Side-chain swaps in a nanobody modelled against an Arcobacteraceae acyl carrier protein

The surface covered by the nanobody was a largely hydrophobic patch of helices and connecting loops, edged by acidic residues, on an acyl carrier protein from Arcobacteraceae. All structures and binding outcomes described here were computed, not measured.

Target sequence: MENVDKRVLKVLKSINSIGNFENSNNFLVDGLVDSLDIIRLITLLETEFEISINALDIVPENFDSINSIIKLINSKN

Starting binder sequence: QVQLQESGGGLVQPGGSLRLSCAASGSISGIIGIGWYRQPPGKQREWVATIFLFGRIEYADSVKGRFAISRDNAKNTVYLQMNDLKPEDTAVYYCNAVTLFSRSWGQGTQVTVSS

A model of the two together, with the target as the first chain:
């Protein structure tokens, strides 16, 4: 089974297949995703990890790096 | 920018119903969800319900089974159907649009539940 970071990367690559997410400290600053992509990302993460991302979770710092996304996922248990 | 206009507030007796409306206009393409918050007299604003762009709905425990949120995409309007209203539901109800970078708020509509 893929670990959490590989699963997050797979989701990100489904949105932007050429994006260098692994070497980015901030996807938004680096232009790897835009606002519409974030909507898609939320939906895909909820499906992949069977979690609910609520309104309070929707802030840039929760979605701007692989590590930030992993922390968000882990907070939902 | 996103503009939000609430309507439908008023005075109602306990056990009654009201339907609030939130019409969204302006730069709406970045909206991830639209929700309702309320601020009871002398208390902090509290979350009530949210409907997300992809259809998922969340409710606060205090309103589950009594309130129903829905969306009319053609009108860019979100509704909050409030049934079995109680005095503790008395508050100013605010519509809120969620984007990644911002929260946009309406002006609020007063709901008063009193005998």
């Amino acid at each position: 089974m893929e670990n959490v970071d590989k699963r997050v990367l797979k989701v990100l690559k489904s949105i932007n297949s050429i994006g260098n997410f692994e070497n980015s400290n901030n996807f938004l600053v680096d232009g790897l995703v835009d606002s519409l992509d974030i909507i898609r990302l939320i939906t895909l993460l909820e499906t992949e990890f069977e979690i609910s991302i609520n309104a309070l979770d929707i802030v840039p710092e929760n979605f701007d790096s692989i590590n930030s996304i992993i922390k968000l996922i882990n907070s939902k248990n | 920018q996103v503009q939000l206009q609430e309507s439908g507030g008023g005075l109602v007796q306990p056990g009654g119903s009201l339907r609030l409306s939130c019409a969204a206009s302006g730069s709406i393409s970045g909206i991830i969800g639209i929700g309702w918050y309320r601020q009871p007299p002398g208390k902090q604003r509290e979350w009530v319900a949210t409907i997300f762009l992809f259809g998922r709905i969340e409710y606060a425990d205090s309103v589950k089974g009594r309130f129903a949120i829905s969306r009319d995409n053609a009108k860019n309007t979100v509704y909050l159907q409030m049934n079995d209203l109680k005095p503790e539901d008395t508050a100013v109800y605010y519509c809120n649009a969620v984007t990644l970078f911002s929260r946009s708020w309406g002006q609020g509509t007063q709901v008063t539940v009193s005998s």

Residues were numbered sequentially along each chain, not by an antibody scheme, and belong to the binder unless marked as the target's. Each design was built on the running best and compared with it.

Design 1 combined G30D in CDR1 with L53I in CDR2. G30 had grazed target I39, and L53 had rested against it. Under these swaps, interaction with the target was predicted to be favoured, and the design became the running best. D30 brushed target S35, I53 only skimmed target I39, and F52 gained contact with target A55. Neither swap could be credited separately.

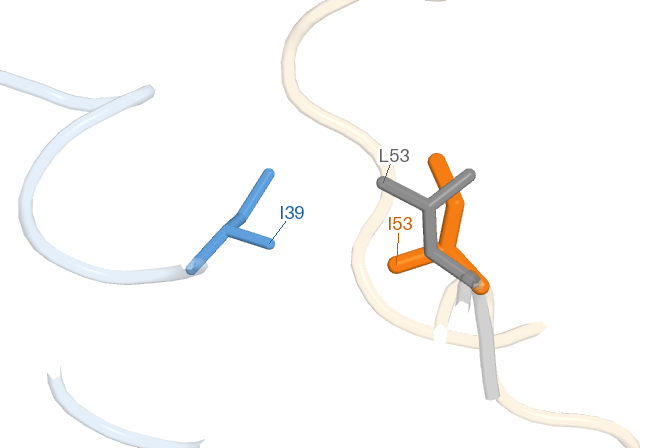
L53I beside target I39, with the old side chain in gray, the new one in orange and target residues in blue. These views use one predicted model apiece and draw its polar contacts as dashes; a bond that most other predictions lack is treated as absent in the text.

Design 2 made the swap S102G in CDR3, where the serine had no consistent target contact. With it in place, the binder was expected to bind far worse, and the swap was dropped. No reliable pose emerged. Glycine may have loosened the loop in this background, but no contact accounted for the loss.

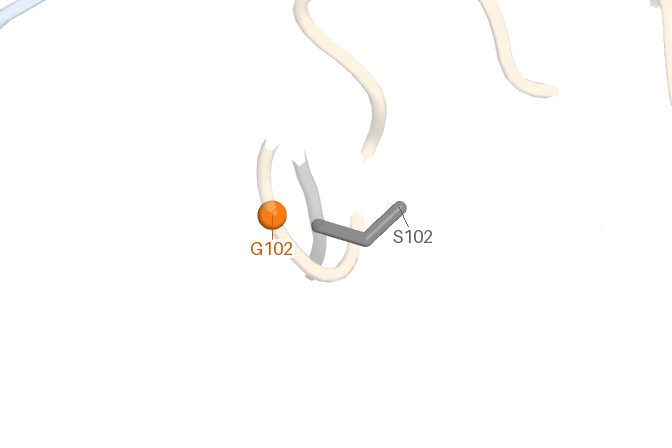
S102G laid onto the earlier pose, with no target residue close enough to draw.

Design 3 combined I53N, F54A and R56Y in CDR2. I53 had skimmed target I39, F54 had lain against target I42 and E46, and R56 had formed a salt bridge with target E46 and a hydrogen bond to the backbone of target I53. Taking on these swaps brought a large predicted loss of binding, and they were discarded. The binder could not be placed with confidence. Removing hydrophobic surface and a charge pair together was plausibly too costly.

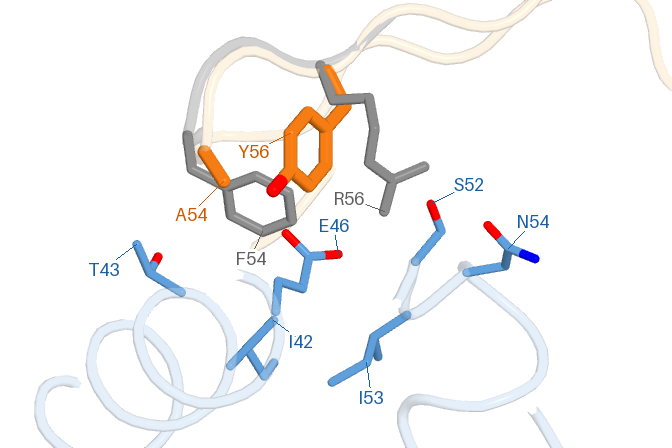
R56Y and F54A laid onto the earlier pose, near target I42, E46 and I53.

Design 4 carried F54D alone, replacing the ring that lay against target I42 and E46. Predicted binding stayed about level, and the running best was unchanged. The pose shifted: D54 met target I39, I32 left target I42 and I58 for target S35 and I38, and S29 gained a backbone hydrogen bond to target S35. F52 lost target N54. The gains apparently offset the losses.

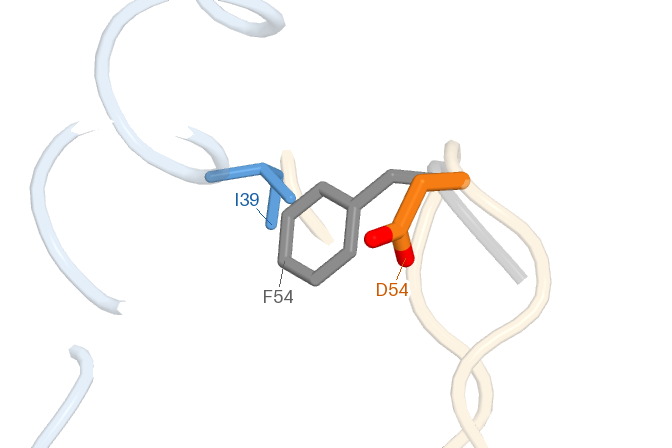
F54D near target I39, with the old binder laid onto the new pose.

Design 5 combined F52L, F54D and S102G. F52 had touched target N54, A55 and I58, F54 had touched target I42 and E46, and S102 had made no lasting contact. Interaction was predicted to be favoured under this variant, which became the running best. The pose shifted much as in design 4, with S29 and I32 engaging target S35. L52 sat against target I39 and I58, D54 met target I39, and G102 brushed target P60. Leucine may have suited the aliphatic patch in the new pose, although its effect was not isolated. Neither of the other swaps had helped alone, so context evidently mattered.

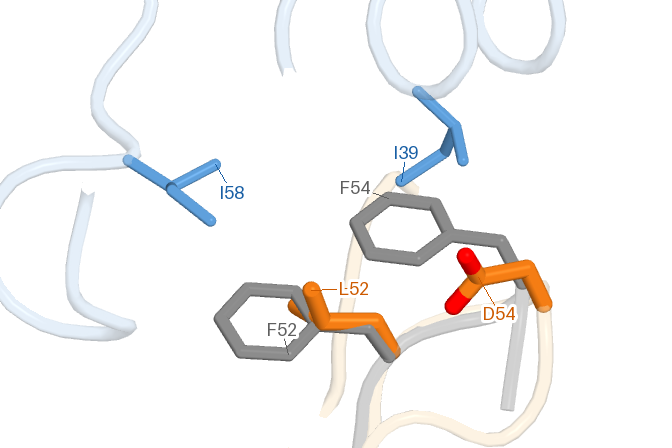
F52L and F54D near target I39 and I58, with the old binder laid onto the new pose.

Design 6 paired R56L with G102L. R56 had held the salt bridge to target E46, and G102 had brushed target P60. With both leucines in place, modelled binding was far worse, and neither was kept. No dependable pose was found. Leucine cannot pair with a carboxylate, though added bulk in CDR3 could also have been responsible.

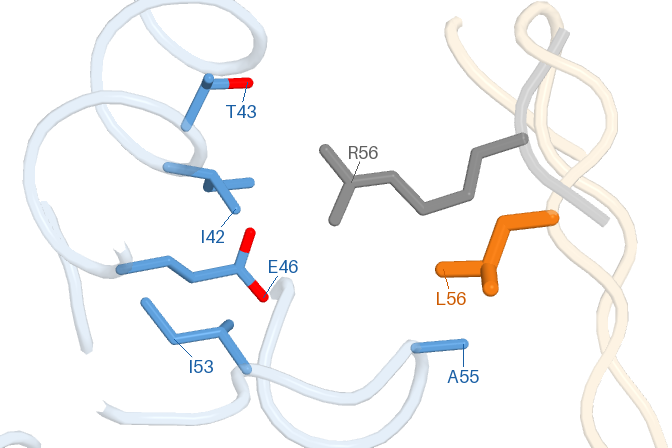
R56L near target I42, T43 and E46.

Design 7 made the swap T99D in CDR3, where threonine had just reached target P60. The predicted result was a loss of binding, and T99 was retained. D99 made the same faint contact, so the contacts offered no explanation. A negative charge at this spot may have been unwelcome near an acidic target.

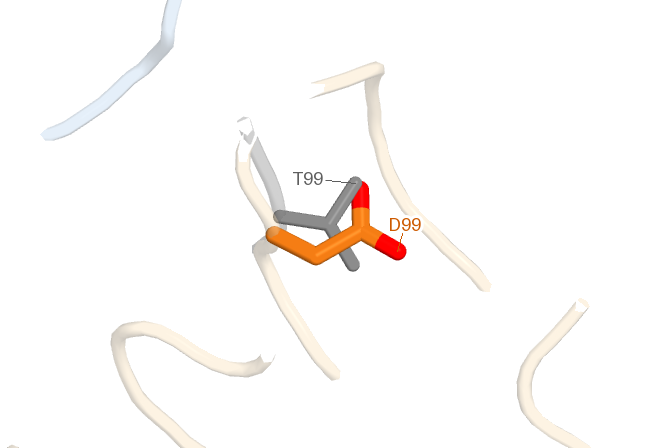
T99D, with no target residue close enough to draw.

Design 8 introduced G33S in CDR1, at a glycine with no persistent target contact. Predicted binding rose sharply, and this became the running best. S33 made no persistent contact either. Serine restricts the backbone more than glycine does and may have steadied the neighbouring I32, but the contacts did not reveal the cause.

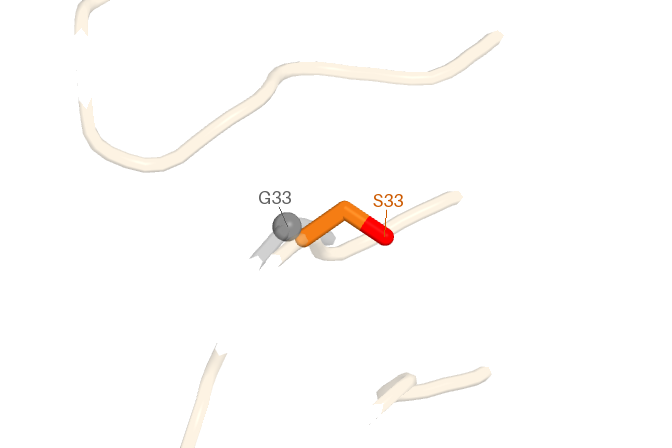
G33S, with no target residue near enough to be shown.

Design 9 made the swap I53V at a residue that by then nestled against target S35, L36 and I39. Under this variant, interaction was predicted to be disfavoured, and isoleucine stayed. V53 reached only target I39, although R56 gained a hydrogen bond to target T43. Valine, one carbon smaller, probably covered too little of this helix.

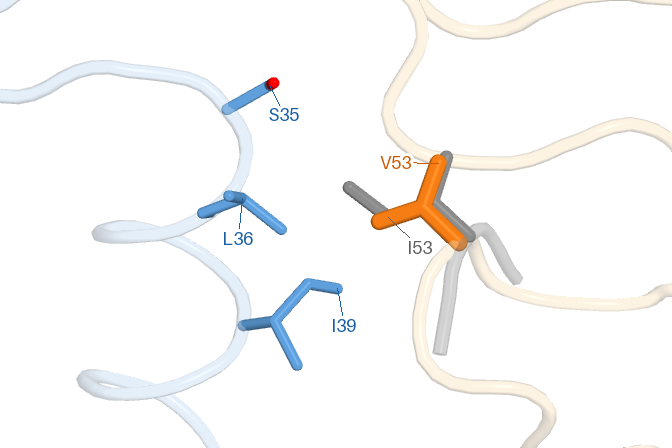
I53V beside target S35, L36 and I39.

Design 10 carried E58N in CDR2. E58 had lain along target N54 and A55 and hydrogen-bonded to the backbone of the latter. With asparagine in place, the binder was expected to bind much worse, and the swap was rejected. N58 kept both interactions with target A55 but lost target N54. Glutamate's reach probably mattered, as may its charge, which makes it a stronger acceptor for a backbone amide.

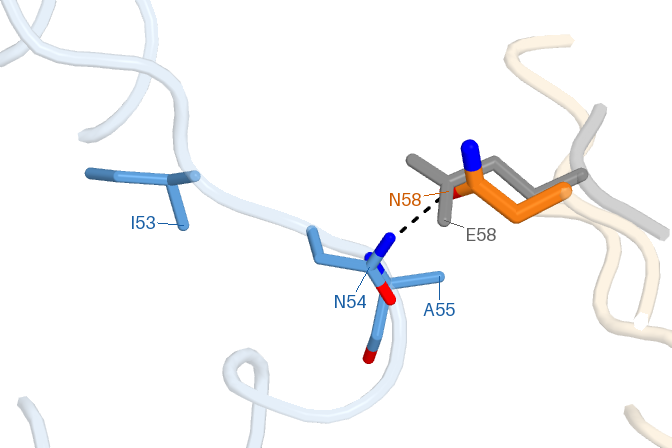
E58N near target I53, N54 and A55.

Design 11 made the swap L100F in CDR3, where leucine had leaned on target D34 and S35. The computed result was a large loss of binding, and leucine was retained. F100 kept those neighbours and added target L28, V33 and I38, but binder I53 lost target S35. The ring may have gained its contacts by disturbing the fit nearby.

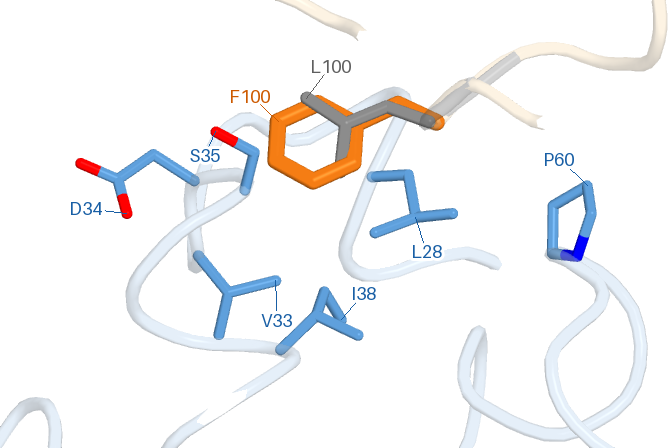
L100F among target L28, V33, D34, S35 and I38.

Design 12 introduced R103Q in CDR3, where arginine had rested on target V59. Predicted binding went up, and the design became the running best. Q103 only grazed target V59, while R56 gained a hydrogen bond to target T43. A neutral side chain may have been easier to accommodate beside valine. The new bond was not a sufficient explanation, since design 9 had also formed it.

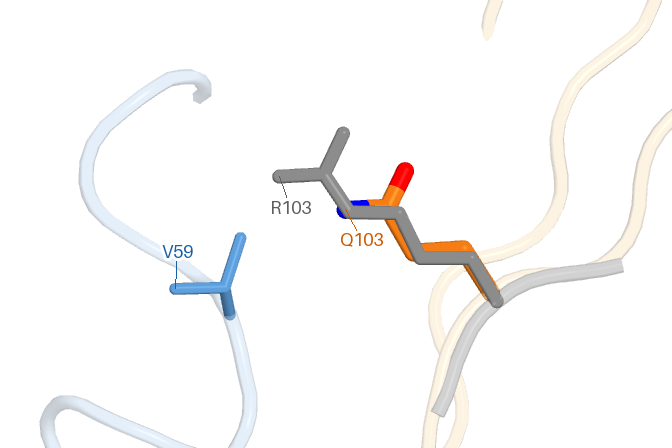
R103Q beside target V59.

Design 13 carried F101P in CDR3, replacing a ring that had lain against target L28. Interaction was predicted to be strongly disfavoured, and the swap was dropped. P101 merely brushed target P60, which V98 now also touched. Proline probably both uncovered target L28 and constrained the loop.

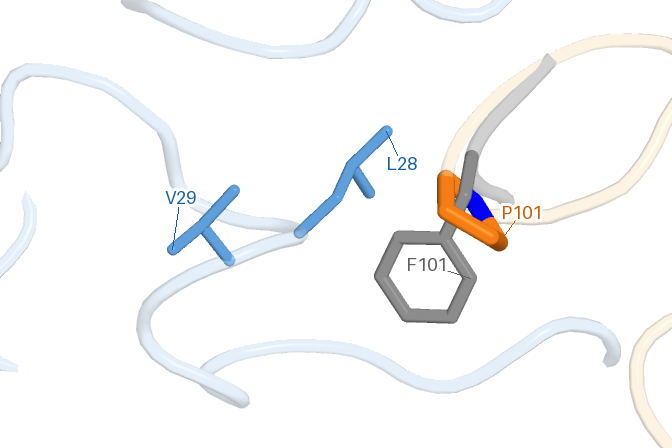
F101P near target L28 and V29.

Design 14 made the swap L100H at the leucine against target D34 and S35. With histidine in place, modelled binding was far worse, and the running best stood. H100 touched only target D34, and F101 lost target L28, although D30 gained a backbone hydrogen bond to target S35. This smaller, polar ring also seemed to unsettle its neighbours.

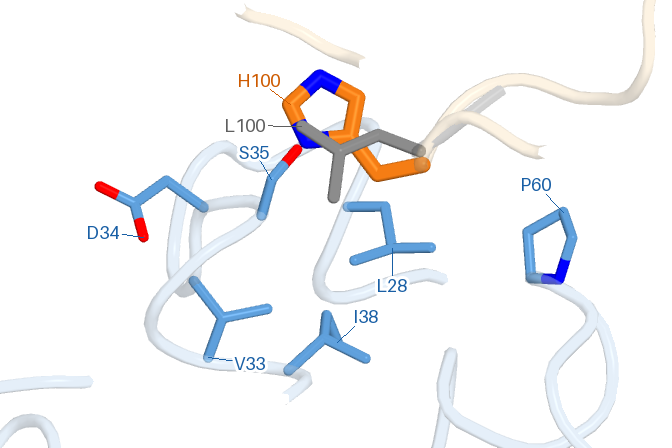
L100H near target L28, D34 and S35.

Design 15 paired R56G with G102E. R56 had bonded to target T43 and E46, and G102 had brushed target P60. The expected result was a loss of binding, and neither swap was kept. G56 made no stable contact, E102 still brushed target P60, and framework residues Y37 and W47 gained target L56 and A55, respectively. Losing the arginine's polar bonds was a likely cost, though not separable from adding the glutamate.

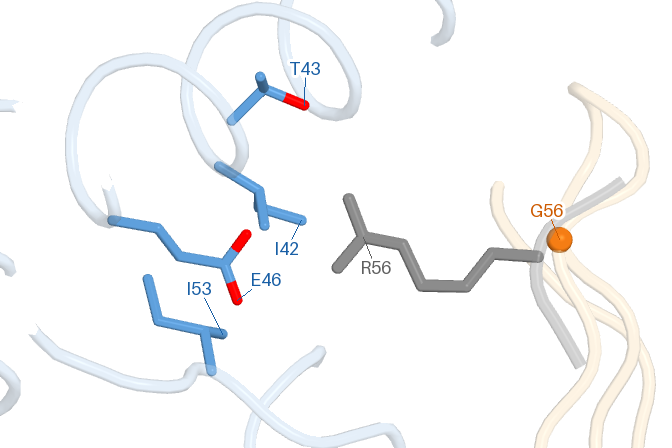
R56G near target T43 and E46.

Design 16 carried L100Y, again replacing the leucine against target D34 and S35. Predicted binding fell steeply, and leucine stayed. Y100 kept both contacts and hydrogen-bonded to target S35, including its backbone. However, S29 and binder I53 lost their hold on target S35, and L52 lost target I39. The new bonds apparently did not repay the disruption to CDR1 and CDR2.

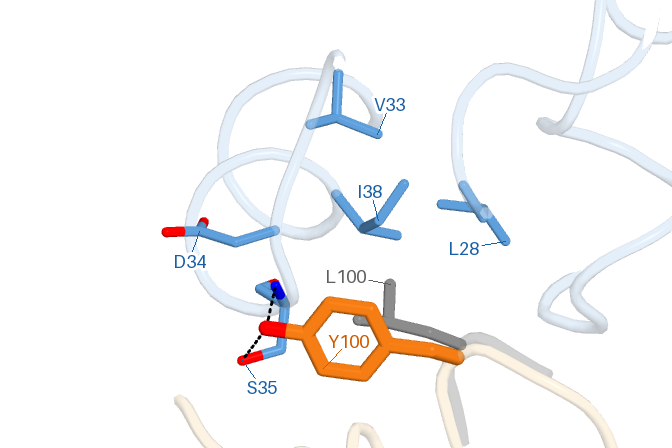
L100Y near target D34, S35 and I38.

Design 17 combined I32L, I53Y and L100Y. I32 had touched target S35 and I38, binder I53 had touched target S35, L36 and I39, and L100 had touched target D34 and S35. Interaction under this variant was predicted to be strongly disfavoured, and it was discarded. L32 moved to target I39 and I58, Y53 touched only target I39, and Y100 lay against target L28, V33, I38 and P60. S29 lost its hydrogen bond, and L52 and D54 left target I39. Releasing target S35 was a plausible cause, although L100Y alone had already been very costly.

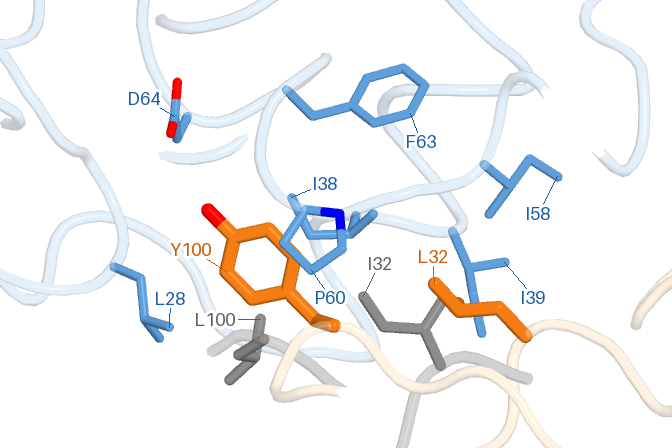
L100Y and I32L near target L28, I38, I39, I58 and P60.

The overall best was design 12, carrying G30D, G33S, F52L, L53I, F54D, S102G and R103Q. It had a confidently modelled interface and was predicted to bind far better than the starting binder.

Final binder sequence: QVQLQESGGGLVQPGGSLRLSCAASGSISDIISIGWYRQPPGKQREWVATILIDGRIEYADSVKGRFAISRDNAKNTVYLQMNDLKPEDTAVYYCNAVTLFGQSWGQGTQVTVSS

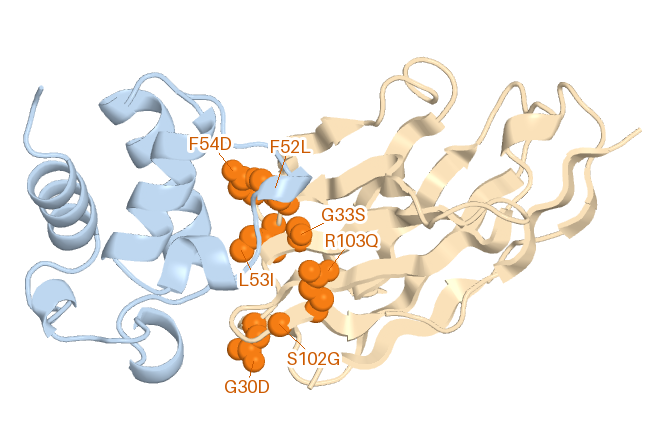
The final complex, with the target in pale blue, the binder in pale orange and side chains that differ from the start as orange spheres.

The predictions favoured a binder that covered the target helix from S35 to I39 with branched aliphatic side chains at 32, 52 and 53, supported by a backbone hydrogen bond from S29. They also favoured leucine at 100 against target D34 and S35, phenylalanine at 101 over target L28, and glutamate at 58 along target N54 and A55. Arginine at 56 supplied bonds to target T43 and E46 and appeared worth keeping, although it was never swapped alone. With little or no direct contact, serine was preferred to glycine at 33 and glutamine to arginine at 103. The predictions argued against rings at 100, proline at 101, aspartate at 99, and shortening the side chain at 53 or 58, and gave no reward for extra contacts that displaced those already in place.